# Mutating a minibinder against a bacterial DRTGG domain

Our target is a bacterial DRTGG domain-containing protein.

Target sequence: MKLKELADLIEGSVVCCPDGLEQDVEYAFASDLMSDVLTVSKDRLVLITGLANMQAVRTAEMADILAVVFVRGKTISQDMIRLAEENGIVLIESPYTMFRASGVLYGKGLKPVY

Starting binder: SRAQLRVKRFFRRAMEEFFAGLREAFRLAGITSQEAYMKVEQPQMKIFNDAYEAVIAEVKRREAQQ

Every structure and binding outcome here is a computational prediction; none has been measured.

## Mutant 1

We begin by giving the binder leucine in place of Tyr52 and tryptophan in place of Glu53. Predicted affinity is much lower. Tyr52 lies against the target's Arg58, Glu61 and Met62 and hydrogen-bonds to Glu61, whereas leucine only grazes Met62. Tryptophan still meets target Arg58, but without a salt bridge. Either loss could matter.

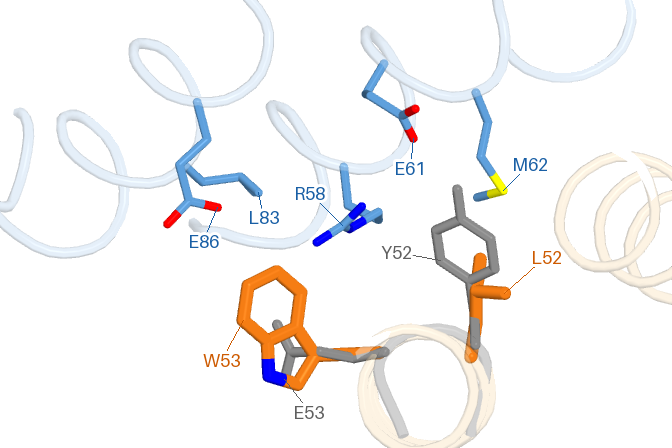
Leucine in place of Tyr52 and tryptophan in place of Glu53 (old gray, new orange), near target Arg58, Glu61 and Met62 (blue). Each close-up shows one of several predicted models, with close polar atoms joined by dashes; the text follows the consensus of the predictions, so the two can differ.

## Mutant 2

Back on the starting binder, we try isoleucine in place of Glu16. This is predicted to be beneficial, and we keep it. Both side chains touch target Leu38 and Thr39, so a hydrophobic group probably suits this patch better than a carboxylate, which is costly to shield from water.

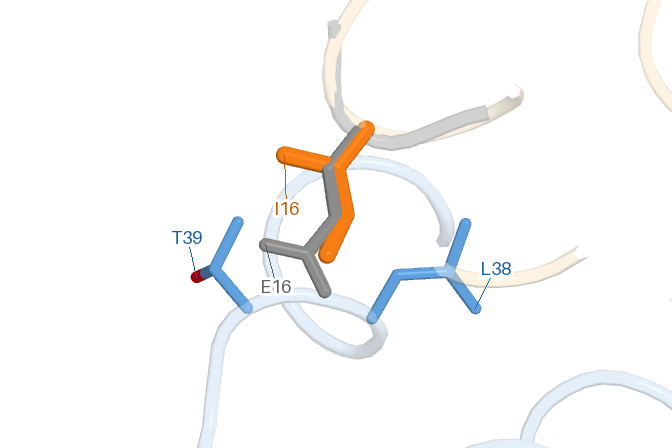
Isoleucine in place of Glu16, beside target Leu38 and Thr39.

## Mutant 3

Next comes leucine in place of both Glu41 and Glu53, giving a far poorer predicted binder than the best design so far. Glu41 hydrogen-bonds to the backbone and side chain of target Ser35, which leucine cannot do. Since Leu53 actually increases contact with target Arg58, suspicion falls on position 41.

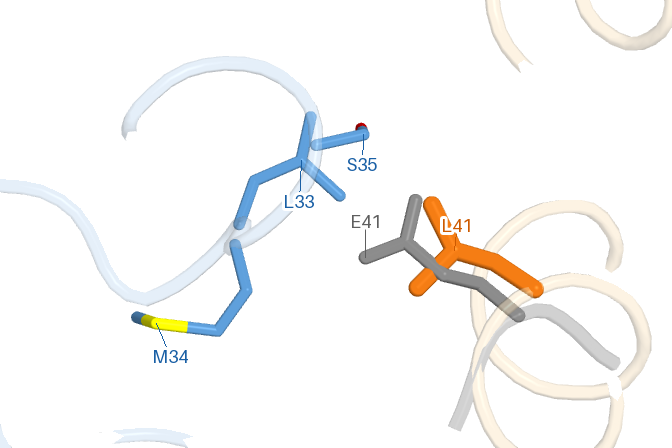
Leucine in place of Glu41, near target Leu33, Met34 and Ser35.

## Mutant 4

Now take methionine in place of Ile16, tryptophan in place of Phe19 and valine in place of Arg23. Predicted affinity is far lower. The first two keep their partners, but valine loses arginine's hydrogen bond to target Ser35 and salt bridge to target Asp36, a plausible cause.

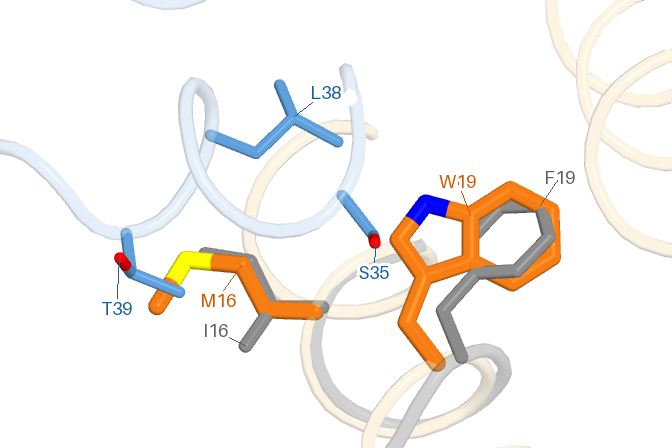
Methionine in place of Ile16 and tryptophan in place of Phe19, with target Ser35, Leu38 and Thr39.

## Mutant 5

Phenylalanine in place of Arg12, with glutamate in place of Tyr52, is predicted to be strongly deleterious. Phenylalanine offers nonpolar contact but cannot reproduce arginine's hydrogen bonds to the target backbone at Leu38 and Val40. Glu52, meanwhile, gives up the tyrosine's interactions and only brushes target Met62.

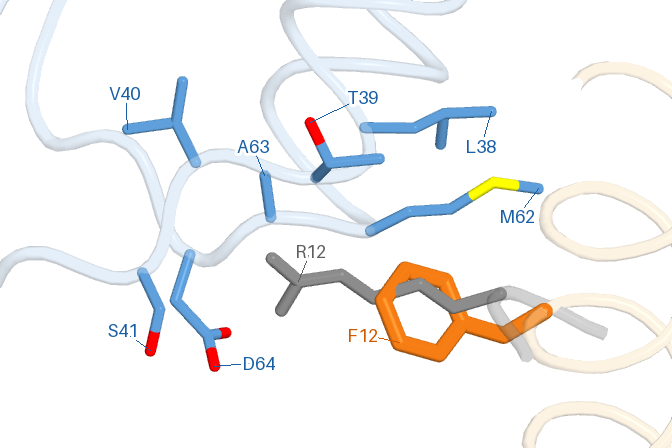
Phenylalanine in place of Arg12, among target Leu38, Val40, Met62 and Ala63.

## Mutant 6

What about arginine in place of Lys8, glutamine in place of Glu41 and threonine in place of Tyr52? We get a much poorer predicted binder. Position 8 moves its salt bridge from target Asp64 to Glu61. Glutamine, despite resembling glutamate, loses the hydrogen bonds to target Ser35, and threonine reaches only target Met62.

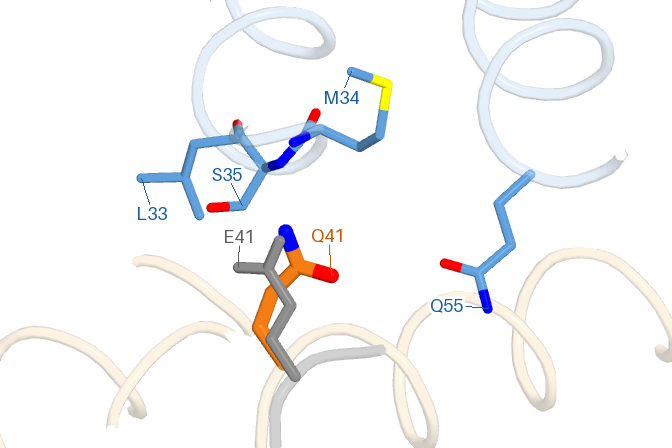
Glutamine in place of Glu41, near target Leu33, Met34 and Ser35.

## Mutant 7

With leucine in place of Met45 and tyrosine in place of Asn49, predicted affinity is higher, and both carry forward. Asn49 touches only target Arg58; tyrosine spreads across the target's Gln55, Arg58, Thr59 and Met62 and hydrogen-bonds to Thr59. Leucine has a shorter reach than methionine, retaining target Met34 and Gln55. The ring may explain the gain, although this pair cannot establish that.

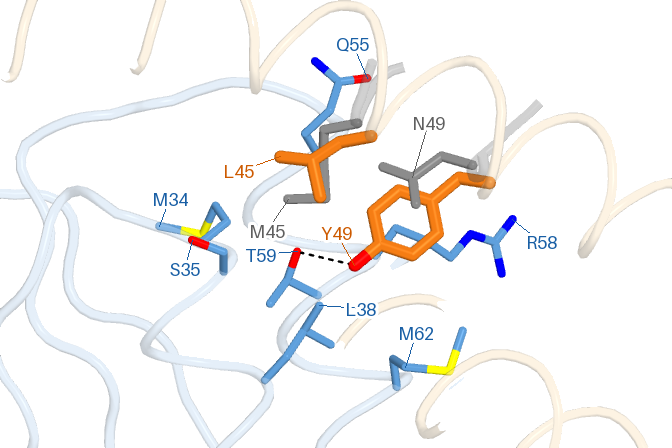
Leucine in place of Met45 and tyrosine in place of Asn49, with target Met34, Gln55, Arg58, Thr59 and Met62.

## Mutant 8

Here we have arginine in place of Tyr37, lysine in place of Glu41 and tyrosine in place of Glu53. Predicted affinity is lower. Arg37 lets go of target Leu33. Lys41 still hydrogen-bonds to target Ser35, but not to the neighbouring Met34 backbone. Tyr53 trades a salt bridge with target Arg58 for packing and a hydrogen bond to target Glu61.

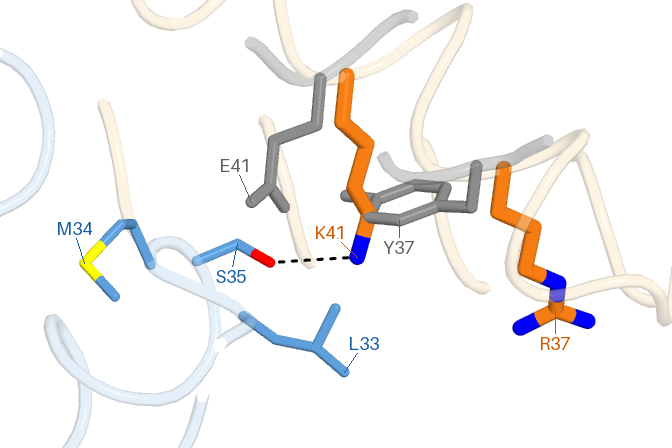
Arginine in place of Tyr37 and lysine in place of Glu41, beside target Leu33, Met34 and Ser35.

## Mutant 9

Serine in place of Gln42 and threonine in place of Tyr49 make a poorer predicted binder. Both may simply be too short. Serine loses the hydrogen bond to target Asn53, and threonine keeps only target Arg58 from the broad surface that tyrosine covers.

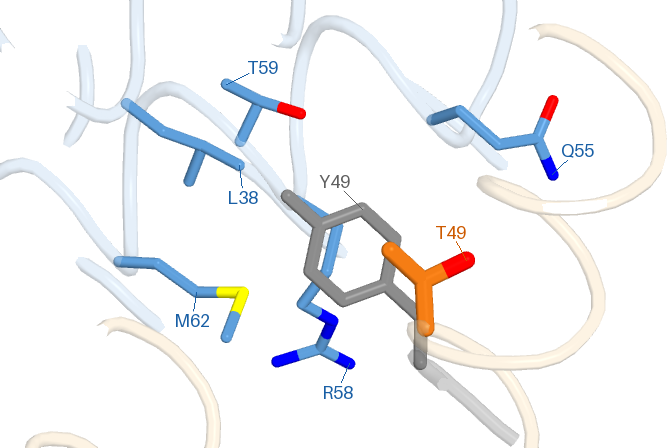
Threonine in place of Tyr49, facing target Gln55, Arg58, Thr59 and Met62.

## Mutant 10

Consider tyrosine in place of Ile16, isoleucine in place of Glu41 and asparagine in place of Leu45. The combination is predicted to be highly deleterious. The binder cannot be placed reliably on the target, so we have no contacts to explain why.

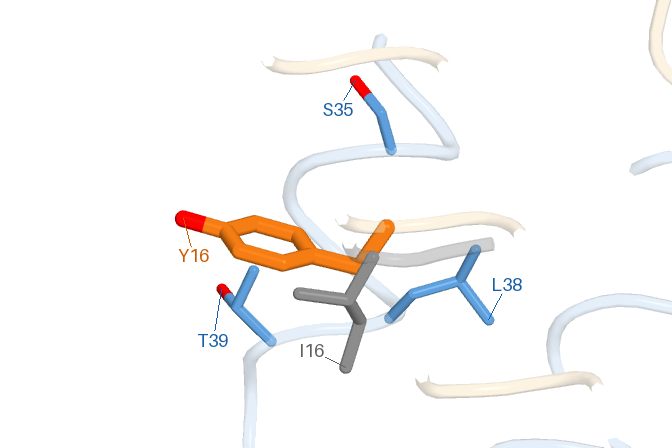
Tyrosine in place of Ile16, with target Ser35, Leu38 and Thr39.

## Mutant 11

We now put glutamate in place of Ile16 and threonine in place of Glu41, and predicted affinity is much lower. Glu16 hydrogen-bonds to target Ser41 but abandons the target's Leu38 and Thr39. Threonine touches target Ser35 without making glutamate's hydrogen bonds, perhaps for lack of reach.

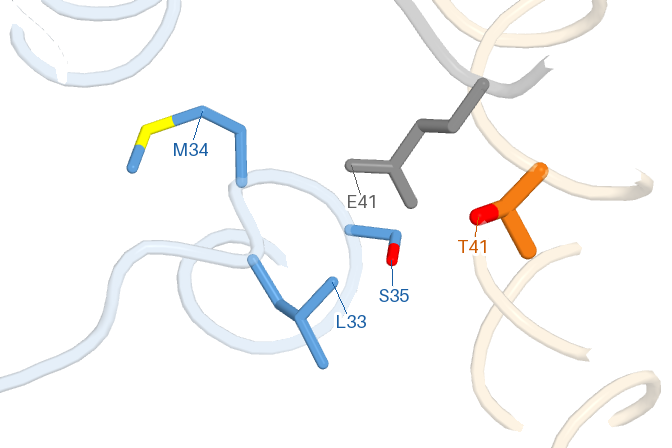
Threonine in place of Glu41, near target Leu33, Met34 and Ser35.

## Mutant 12

Tyrosine in place of Glu41, together with arginine in place of Tyr49, yields a far poorer predicted binder. Tyr41 hydrogen-bonds to the target backbone at Met34 and Ser35, but misses the serine hydroxyl. Arg49 loses target Thr59 and Met62, and its positive charge may be unwelcome beside target Arg58.

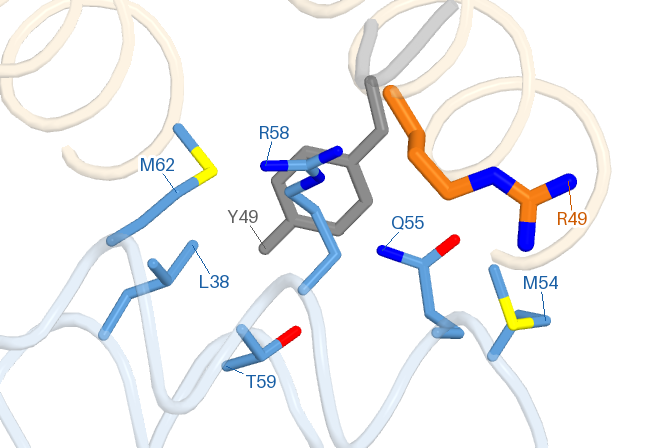
Arginine in place of Tyr49, facing target Gln55, Arg58, Thr59 and Met62.

## Mutant 13

This mutant has tryptophan in place of Phe19, proline in place of Glu41 and methionine in place of Gln42. Its predicted affinity is far lower. Tryptophan stays on target Ser35, while methionine exchanges target Asn53 for Gln55. Proline makes no lasting contact and may also distort the binder's second helix.

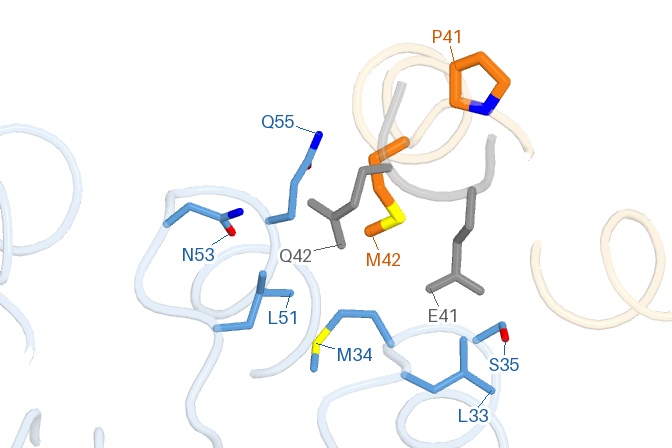
Proline in place of Glu41 and methionine in place of Gln42, with target Met34, Ser35, Asn53 and Gln55.

## Mutant 14

Suppose we use lysine in place of Arg23, arginine in place of Gln34 and isoleucine in place of Lys46. This is a better predicted binder, so all three mutations stay. Lys23 preserves the bonds to target Ser35 and Asp36, and Arg34 remains against target Leu33. Isoleucine rests on target Gln55, which Lys46 hardly reaches, and binder Asp50 gains a salt bridge to target Arg58. Either addition could contribute.

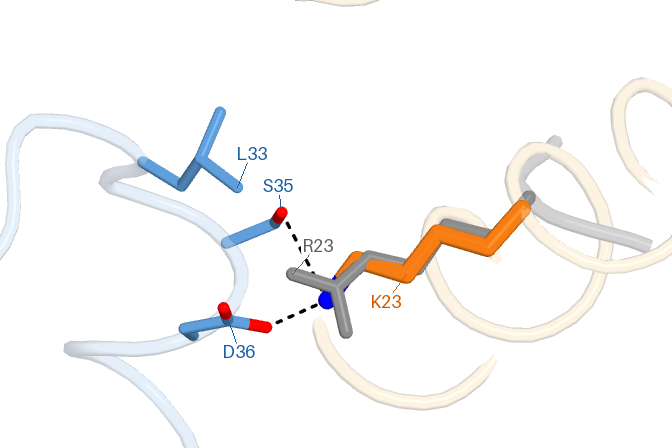
Lysine in place of Arg23, near target Leu33, Ser35 and Asp36.

## Mutant 15

Phenylalanine in place of Lys8, tryptophan in place of Tyr37 and methionine in place of Gln42 are together predicted to be strongly deleterious. Position 8 loses its salt bridges to target Glu61 and Asp64, and the others lose hydrogen bonds to target Ser35 and Asn53. Methionine's new contacts with target Leu51 and Gln55 apparently cannot compensate.

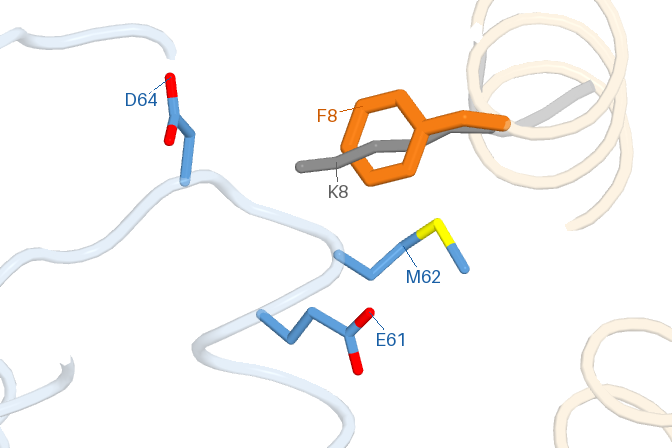
Phenylalanine in place of Lys8, beside target Glu61, Met62 and Asp64.

## Mutant 16

We turn to tyrosine in place of Arg34, serine in place of Gln42 and threonine in place of Ile46. Predicted affinity is lower. Both small residues hydrogen-bond to target Gln55, but the bond to target Asn53 disappears, and binder positions 34 and 38 loosen their hold on target Leu33. New hydrogen bonds, it seems, need not repay what they displace.

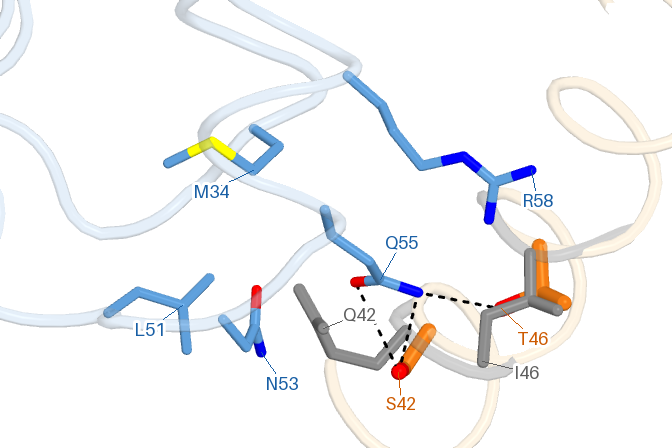
Serine in place of Gln42 and threonine in place of Ile46, near target Asn53 and Gln55.

## Mutant 17

With tyrosine in place of Ile16 and leucine in place of Tyr49, we have a much poorer predicted binder. Tyr16 keeps target Thr39 but loses Leu38. Leu49 still touches target Arg58 and Met62, yet has no hydroxyl to bond with target Thr59. Both losses may count.

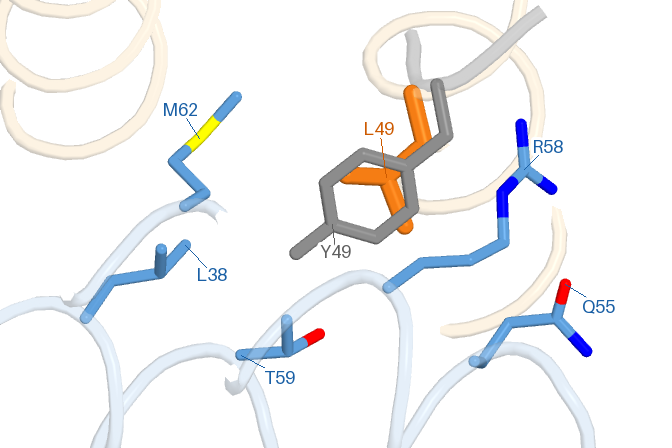
Leucine in place of Tyr49, facing target Arg58, Thr59 and Met62.

## What this target wants from a binder

The best design overall is mutant 14, with much higher predicted affinity than the start. It has acquired Ile16, Lys23, Arg34, Leu45, Ile46 and Tyr49.

Final sequence: SRAQLRVKRFFRRAMIEFFAGLKEAFRLAGITSREAYMKVEQPQLIIFYDAYEAVIAEVKRREAQQ

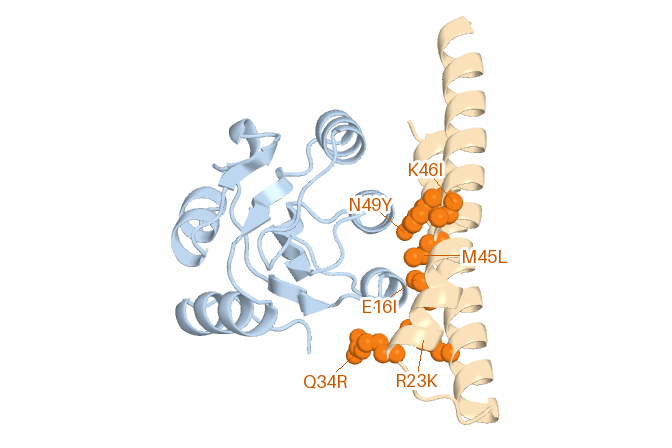
The final complex, with the target pale blue, the binder pale orange and side chains that differ from the start as orange spheres.

On the binder's first helix, the predictions favor positive side chains at three sites: Lys8 for target Glu61 and Asp64, Arg12 for the target backbone at Leu38 and Val40, and lysine or arginine at 23 for target Ser35 and Asp36. Against target Leu38 and Thr39, they prefer hydrophobic isoleucine to glutamate at 16, our only mutation tested alone.

On the second helix, they favor Glu41 hydrogen-bonding to target Met34 and Ser35, Gln42 reaching target Asn53, and aliphatic residues at 45 and 46 against target Gln55. Tyrosines at 49 and 52 supply both packing and hydrogen bonds along the target helix from Arg58 to Met62.

The predictions argue against replacing Glu41 or either of those tyrosines, and against trading the first helix's positive anchors for nonpolar groups. Every mutant that does so is a poorer predicted binder, although the mutations come in groups, so their individual costs remain uncertain.